# Antibody mutations at the interface with ribosomal protein uS7c

The target was small ribosomal subunit protein uS7c (rps7) from Euglena longa.

Target sequence: MSTRKLQKRKILPNDSIYNSLLVSQTINKILSKGKKNIARYIFYKSMQNIEKIKNENPLDIFKKAVDNATPSIELRTQKRKKGQISKISIKTKLERRNKIALKFIINSAKKRSEKNIIQKLQGEILDAYNNTGAAVQKKEEIEKSKSPVNNNKKFISKNKKSKNKKQKKRLKRKKNIY

Starting antibody Fv, numbered sequentially along each chain: VH: QITLKESGPTLVKPTQTLTLTCTVSGFSLSGYYVHWIRQPPGKALEWLGVIWFSDNTDYNAAFMSRLTITKDNSKNQVVLTMNNMDPVDTATYYCARDWYDMRGYGMDVWGQGTLVTVSS VL: DIQMTQSPSSLSASVGDRVTITCKASQDIYNHVAWYQQKPGKAPKLLIYAASSLQSGVPDRFSGSGYGTDFTFTISSLQPEDIATYFCQQYDNFSYTFGQGTKLEIK

Here is the predicted structure of the unmutated complex.
Amino acid sequence: MSTRKLQKRKILPNDSIYNSLLVSQTINKILSKGKKNIARYIFYKSMQNIEKIKNENPLDIFKKAVDNATPSIELRTQKRKKGQISKISIKTKLERRNKIALKFIINSAKKRSEKNIIQKLQGEILDAYNNTGAAVQKKEEIEKSKSPVNNNKKFISKNKKSKNKKQKKRLKRKKNIY
Amino acid sequence: QITLKESGPTLVKPTQTLTLTCTVSGFSLSGYYVHWIRQPPGKALEWLGVIWFSDNTDYNAAFMSRLTITKDNSKNQVVLTMNNMDPVDTATYYCARDWYDMRGYGMDVWGQGTLVTVSS
Amino acid sequence: DIQMTQSPSSLSASVGDRVTITCKASQDIYNHVAWYQQKPGKAPKLLIYAASSLQSGVPDRFSGSGYGTDFTFTISSLQPEDIATYFCQQYDNFSYTFGQGTKLEIK
């Protein structure tokens, strides 16, 4: 009883501070040229700063931030007969979608204007925790690709349309920030 | 002490909407997923849906069209709304928590359950 | 949806016996299986998660094994208080599916 796809997955131990797989996965994705110690320092310092700002359990804040950036579906490119390419919406494992959210948060943080990567990461995490920011915008773009069945949820969730208009208004507001 | 307690009506007429409230104590809804599960008398457990750390949800496809799960962190409450009840929906309804961290760890604490009977 | 096929549907055994219950998933779910005990009139109680990890406070006569699609739950020496219905449950996907249950009786 085994399949090649069921062969040993890479074992990633929980982090030593929060005893969390989510944290270990995040630190592993922050890795820059050089030692893992730099990625750990960046993440843990961001979390310490978040705790000071919010006076709440920073792991719970991070979990909610990741949750808000996690899409409900995944867009997958599919080849059809005669080389046709199309995109389909599929519902994949939540762990895989959480990894997508981690990539959104880290990549969006790198594009921020704060002075250093620690401040960039903490800012993006806090924005995602508040269900805003670039990582959540990327998640919302995927949510718009859902089937017509989601129209009833769109009617209940007017915020999705407002976020599209907010995105355009944010570009105007950035021009006006002093 | 960690608890979950289901509350709401015990008798519902066909076509009516069921609303059940799960009140939690001893843990933060920010750190746990909360599931709703039901069990018709003498039958197997049937998963209905889950609400994440936020307001995001996943539902059993068989119930998705008539099921809504919401929460209010300030009241420590998770609410199940199920439309268009039918006698086959007669069951004990449970809420349960799951410490989710990139993967689930099983539903480690359950409420005691509440029996909902659907009849005219 | 991932189907969880549990067998047997019922089982009768004597105190001290080794009891084995199996659960088969319709697709690969890695080790994302939990086992629950449900006594009459009570909510389910988590015994095993991650196929083989024992929940805190659960006696070590309970164990689990398996990977991929085939999972086994074992009571090494049946006790009178183990009269219950036992359920497997997958949590690998968003559809959290339970097995049909195994009713365990003494004698």

All structures and binding changes described here were computed predictions rather than measurements.

## Round 1: VH W52H + F53D

The first round examined VH W52H + F53D in CDR-H2, and predicted binding was diminished. VH Trp52 had rested against target Asp67, Thr70 and Leu94, whereas histidine reached only Asp67, albeit with a hydrogen bond. VH Phe53 had covered target Lys63, Lys64 and Asp67, but aspartate hardly reached this helix. Lost aromatic packing probably outweighed the new polar contacts, and the starting design remained the baseline.

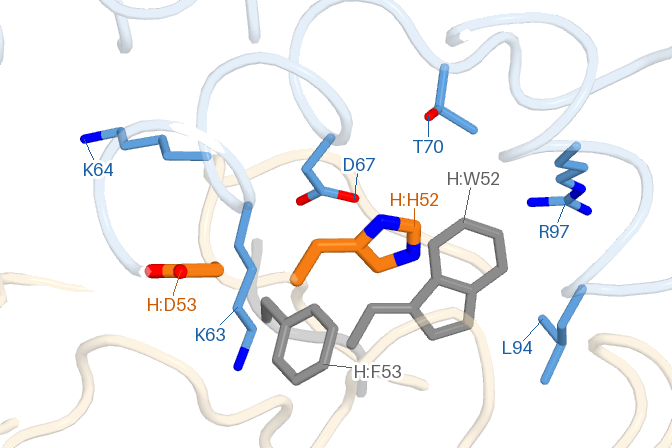
VH W52H + F53D near target Lys63, Asp67 and Leu94, with old side chains gray, new ones orange and target residues blue. Dashes in these pictures mark polar contacts in a single prediction; only those that persist from model to model count as bonds in the text.

## Round 2: VH W52H + D101V + VL Y30Q

VH W52H + D101V + VL Y30Q left the predicted hold on the target far looser and was discarded. In CDR-H3, VH Asp101 had hydrogen-bonded to target Ser20 and the backbone of Leu21 and Leu22, which valine's side chain cannot do. That loss was a plausible cause, although the variant could not be placed reliably and the three mutations were not separated.

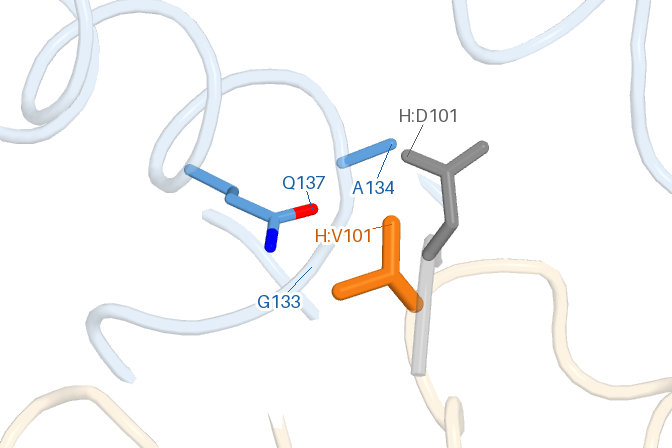
VH D101V near target Gly133, Ala134 and Gln137, with the old binder overlaid on the new pose.

## Round 3: VH W52Y + VL Y30S + H32Y

With VH W52Y + VL Y30S + H32Y, engagement was predicted to be enhanced, and this became the baseline. In CDR-L1, VL His32 had only grazed target Glu95, while the longer tyrosine hydrogen-bonded to it. VL Ser30 gave up a marginal contact with target Arg9, and VH Tyr52 retained packing only against target Leu94 as the antibody shifted. The new hydrogen bond may have compensated, but the gain belonged to the set.

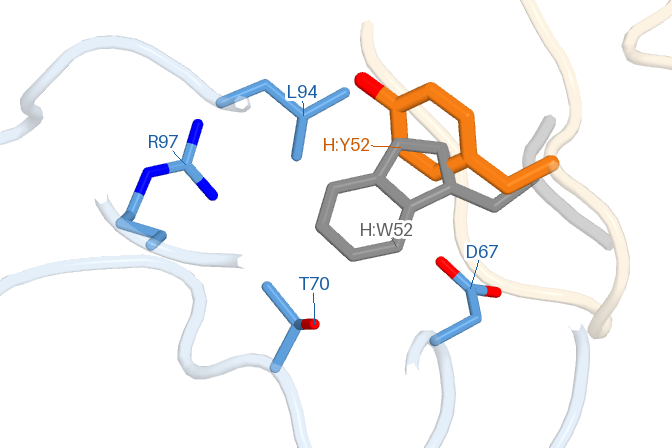
VH W52Y beside target Asp67, Thr70, Leu94 and Arg97.

## Round 4: VH F53H + M102W

Next came VH F53H + M102W, which greatly diminished modelled binding and was dropped. VH Met102 had nestled among target Leu21, Leu22, Gln25, Asn98 and Lys99. Tryptophan may have been too bulky there, and VH His53 offered less packing surface than phenylalanine, but no dependable pose emerged to check either idea.

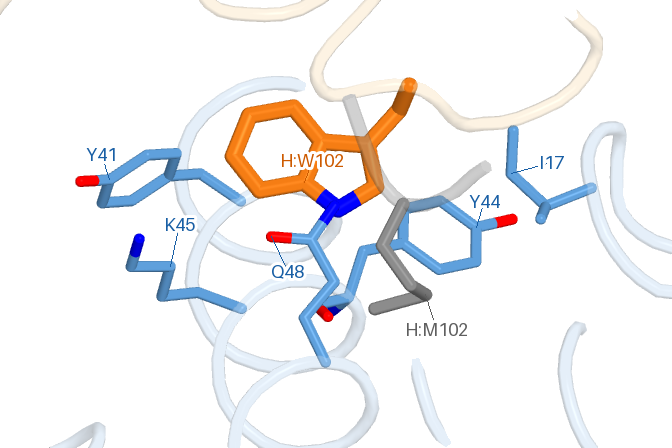
VH M102W near target Tyr41, Tyr44 and Lys45, with the old binder overlaid on the new pose.

## Round 5: VH G31Y + D101L

VH G31Y + D101L made the computed grip much looser, so the baseline stood. VH Gly31 in CDR-H1 had skimmed target Asp60 and Lys63, where a large ring might not fit. Leucine at VH 101 kept roughly the shape of aspartate without its hydrogen-bonding oxygens. Either change could have mattered, and the new contacts were uncertain.

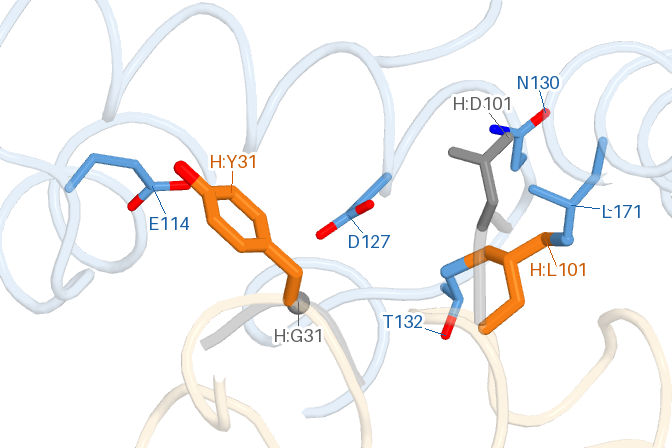
VH G31Y + D101L near target Glu114, Asp127 and Asn130, with the old binder superimposed on the new pose.

## Round 6: VH Y52W + VL S30R + Y32H

When the antibody took on VH Y52W + VL S30R + Y32H, its expected engagement was severely impaired, and the set was rejected. Two mutations restored starting residues, removing the VL tyrosine that had bonded to target Glu95. VL Ser30 had made no lasting contact, and arginine there might have been repelled by target Arg9, though the pose was too uncertain to tell.

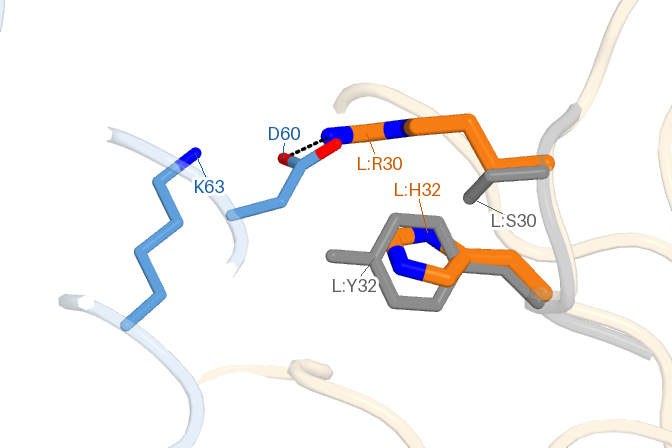
VL S30R + Y32H near target Asp60 and Lys63, with the old binder overlaid on the new pose.

## Round 7: VH Y52H + F53W

This round tested VH Y52H + F53W, and predicted binding fell sharply, leaving the baseline unchanged. VH His52 traded packing on target Leu94 for a hydrogen bond to Asp67. VH Trp53 bonded to the backbone of target Lys63 but lost Lys64 and Asp67. As in round 1, the antibody shifted and VH Tyr33 left target Leu94, suggesting that extra hydrogen bonds were poor substitutes for broad packing.

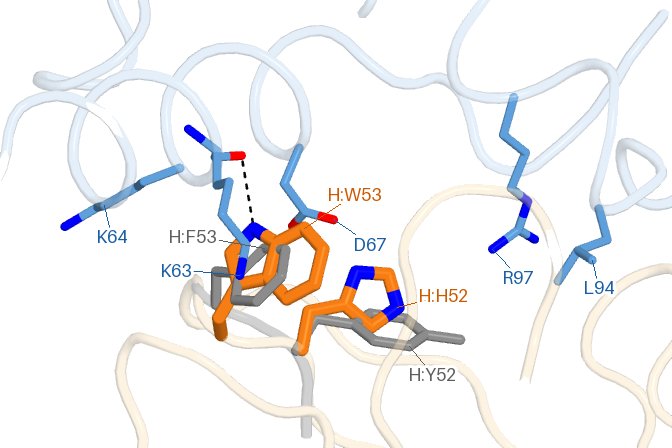
VH Y52H + F53W beside target Lys63, Lys64, Asp67 and Leu94.

## Round 8: VH F53Y + W99Y

VH F53Y + W99Y tightened the predicted hold, and both were carried forward. VH Trp99 in CDR-H3 had only brushed target Asn19 and Lys63, whereas tyrosine hydrogen-bonded to that lysine. VH Tyr53 packed more narrowly than phenylalanine, against target Lys63, and its backbone bonded to Asp67. In the shifted pose, VH Tyr100 also bonded to the backbone of target Glu95. The tyrosines seemed to suit this charged surface by combining a ring with a polar tip.

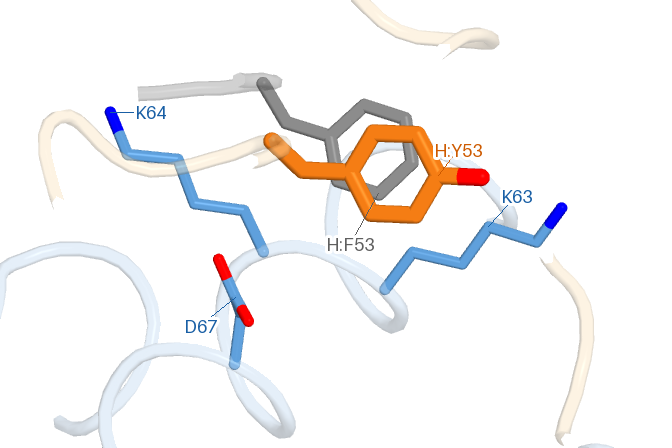
VH F53Y beside target Lys63, Lys64 and Asp67.

## Round 9: VH G31T + Y59S + D101Q

With VH G31T + Y59S + D101Q, modelled engagement was heavily impaired, and none was kept. VH Gly31 had scarcely met target Asp60, and VH Tyr59 in CDR-H2 had no stable contact. Suspicion therefore fell on replacing VH Asp101 with longer, neutral glutamine, although no trustworthy structure supported this.

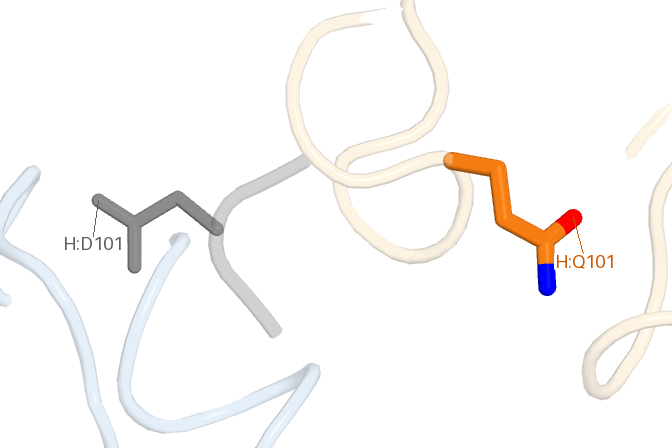
VH D101Q, with the old binder overlaid on the new pose and no target residue close enough to draw.

## Round 10: VH G31Y + D101Q + R103L

VH G31Y + D101Q + R103L was examined next, and predicted binding was greatly diminished. Besides adding bulk at VH 31, it removed two CDR-H3 charges: VH Asp101, bonded around target Ser20, and VH Arg103, which had leaned on target Leu21. The placement was unreliable, so the cause stayed unresolved and the baseline was retained.

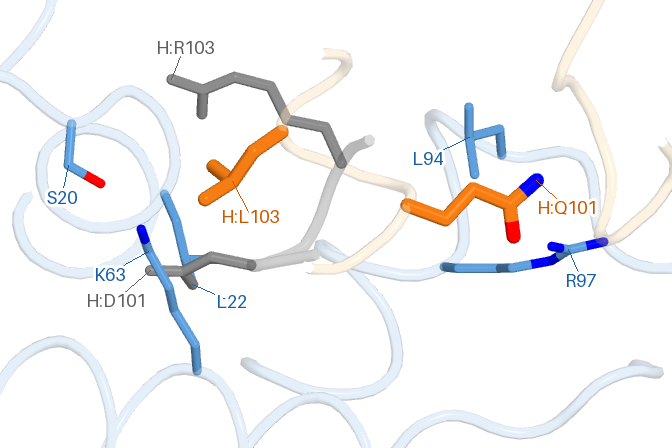
VH D101Q + R103L near target Ser20, Leu22 and Lys63, with the old binder superimposed on the new pose.

## Round 11: VH G31S + M102F + VL S95P

VH G31S + M102F + VL S95P left the computed hold tighter and became the baseline. VH Ser31 turned a glancing contact with target Asp60 into a hydrogen bond. VH Phe102 kept all of methionine's neighbours and added target Glu95, apparently filling the site more fully. VL Pro95 only brushed target Lys91, but may have stiffened CDR-L3. As the pose adjusted, VH Asp101 gained a salt bridge to target Lys63. No single mutation could be credited.

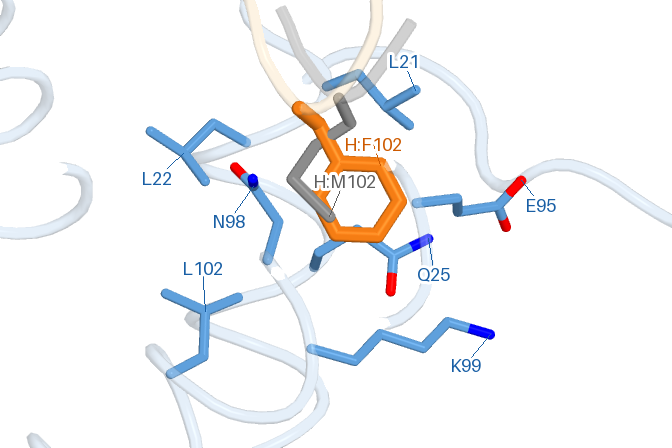
VH M102F among target Leu21, Leu22, Gln25, Glu95, Asn98 and Lys99.

## Round 12: VH S30P + D101E + VL D92Y

With VH S30P + D101E + VL D92Y, engagement was expected to be far poorer, so the baseline stayed. VH Pro30 still lay against target Asp60. VH Glu101 preserved aspartate's hydrogen bonds but lost the salt bridge to target Lys63. In CDR-L3, VL Tyr92 still touched target Lys93 but lost the salt bridge to it and a backbone bond to Leu94. Breaking both charge pairs probably contributed.

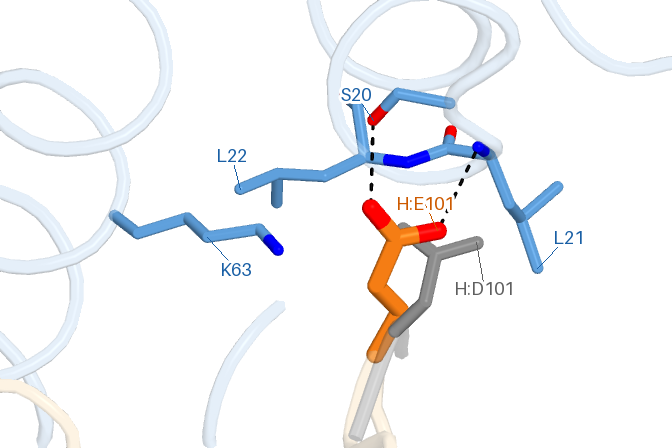
VH D101E beside target Ser20, Leu21, Leu22 and Lys63, with the old binder overlaid on the new pose.

## Round 13: VH Y33H

Tested alone, VH Y33H sharply diminished predicted binding and was discarded. VH Tyr33 in CDR-H1 had both packed against target Asp67 and hydrogen-bonded to it. The shorter histidine perhaps could not do both, though its position could not be established.

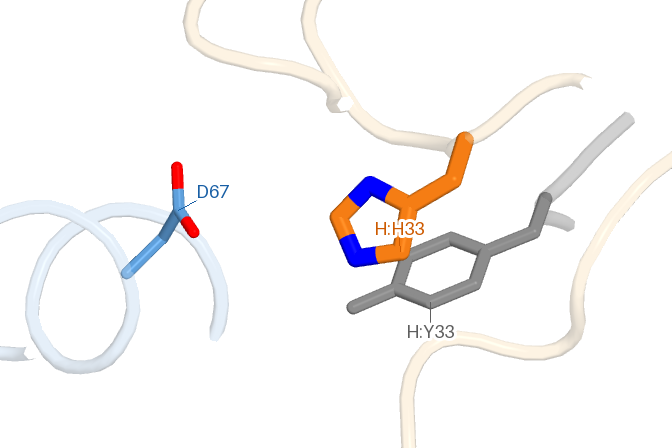
VH Y33H with target Asp67.

## Round 14: VL Y32E

VL Y32E loosened the modelled hold and was not kept. Tyrosine had hydrogen-bonded to target Glu95, whereas glutamate put a like charge beside it. Despite a new salt bridge to target Arg9, repulsion probably prevailed: the antibody shifted, and VH Tyr33 and Tyr52 lost their packing on target Asp67.

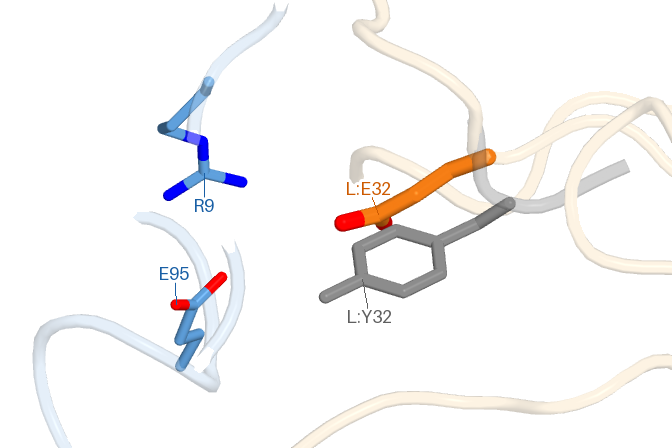
VL Y32E with target Arg9 and Glu95.

## The final design and what the target favored

The round 11 design was best overall, with far better predicted binding than the start and a confidently modelled interface. It carried VH G31S + W52Y + F53Y + W99Y + M102F and VL Y30S + H32Y + S95P.

Final sequence: VH: QITLKESGPTLVKPTQTLTLTCTVSGFSLSSYYVHWIRQPPGKALEWLGVIYYSDNTDYNAAFMSRLTITKDNSKNQVVLTMNNMDPVDTATYYCARDYYDFRGYGMDVWGQGTLVTVSS VL: DIQMTQSPSSLSASVGDRVTITCKASQDISNYVAWYQQKPGKAPKLLIYAASSLQSGVPDRFSGSGYGTDFTFTISSLQPEDIATYFCQQYDNFPYTFGQGTKLEIK

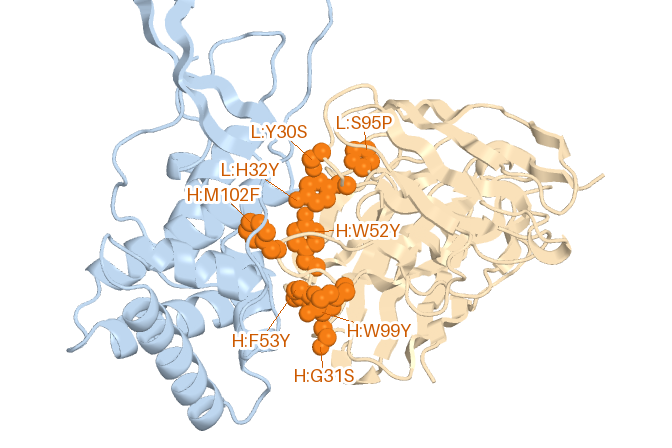
The final complex, with the target pale blue, the binder pale orange and side chains that differ from the start as orange spheres.

The predictions favored aspartates at VH 101 and VL 92, paired with target Lys63 and Lys93, and phenylalanine at VH 102 between the target's Leu21 and Asn98 helices. They also favored a small polar serine at VH 31 facing target Asp60, tyrosines at VH 33, 52, 53 and 99 around target Lys63 and Asp67, and another at VL 32 facing target Glu95.

Single mutations argued against histidine at VH 33 and glutamate at VL 32. Evidence from combinations, and so less certain, argued against replacing VH Asp101, and against histidine at VH 52, tyrosine at VH 31 or tryptophan at VH 53 or 102. Overall, the predictions favored adding hydrogen bonds while preserving aromatic packing and the charge pairs with target Lys63 and Lys93.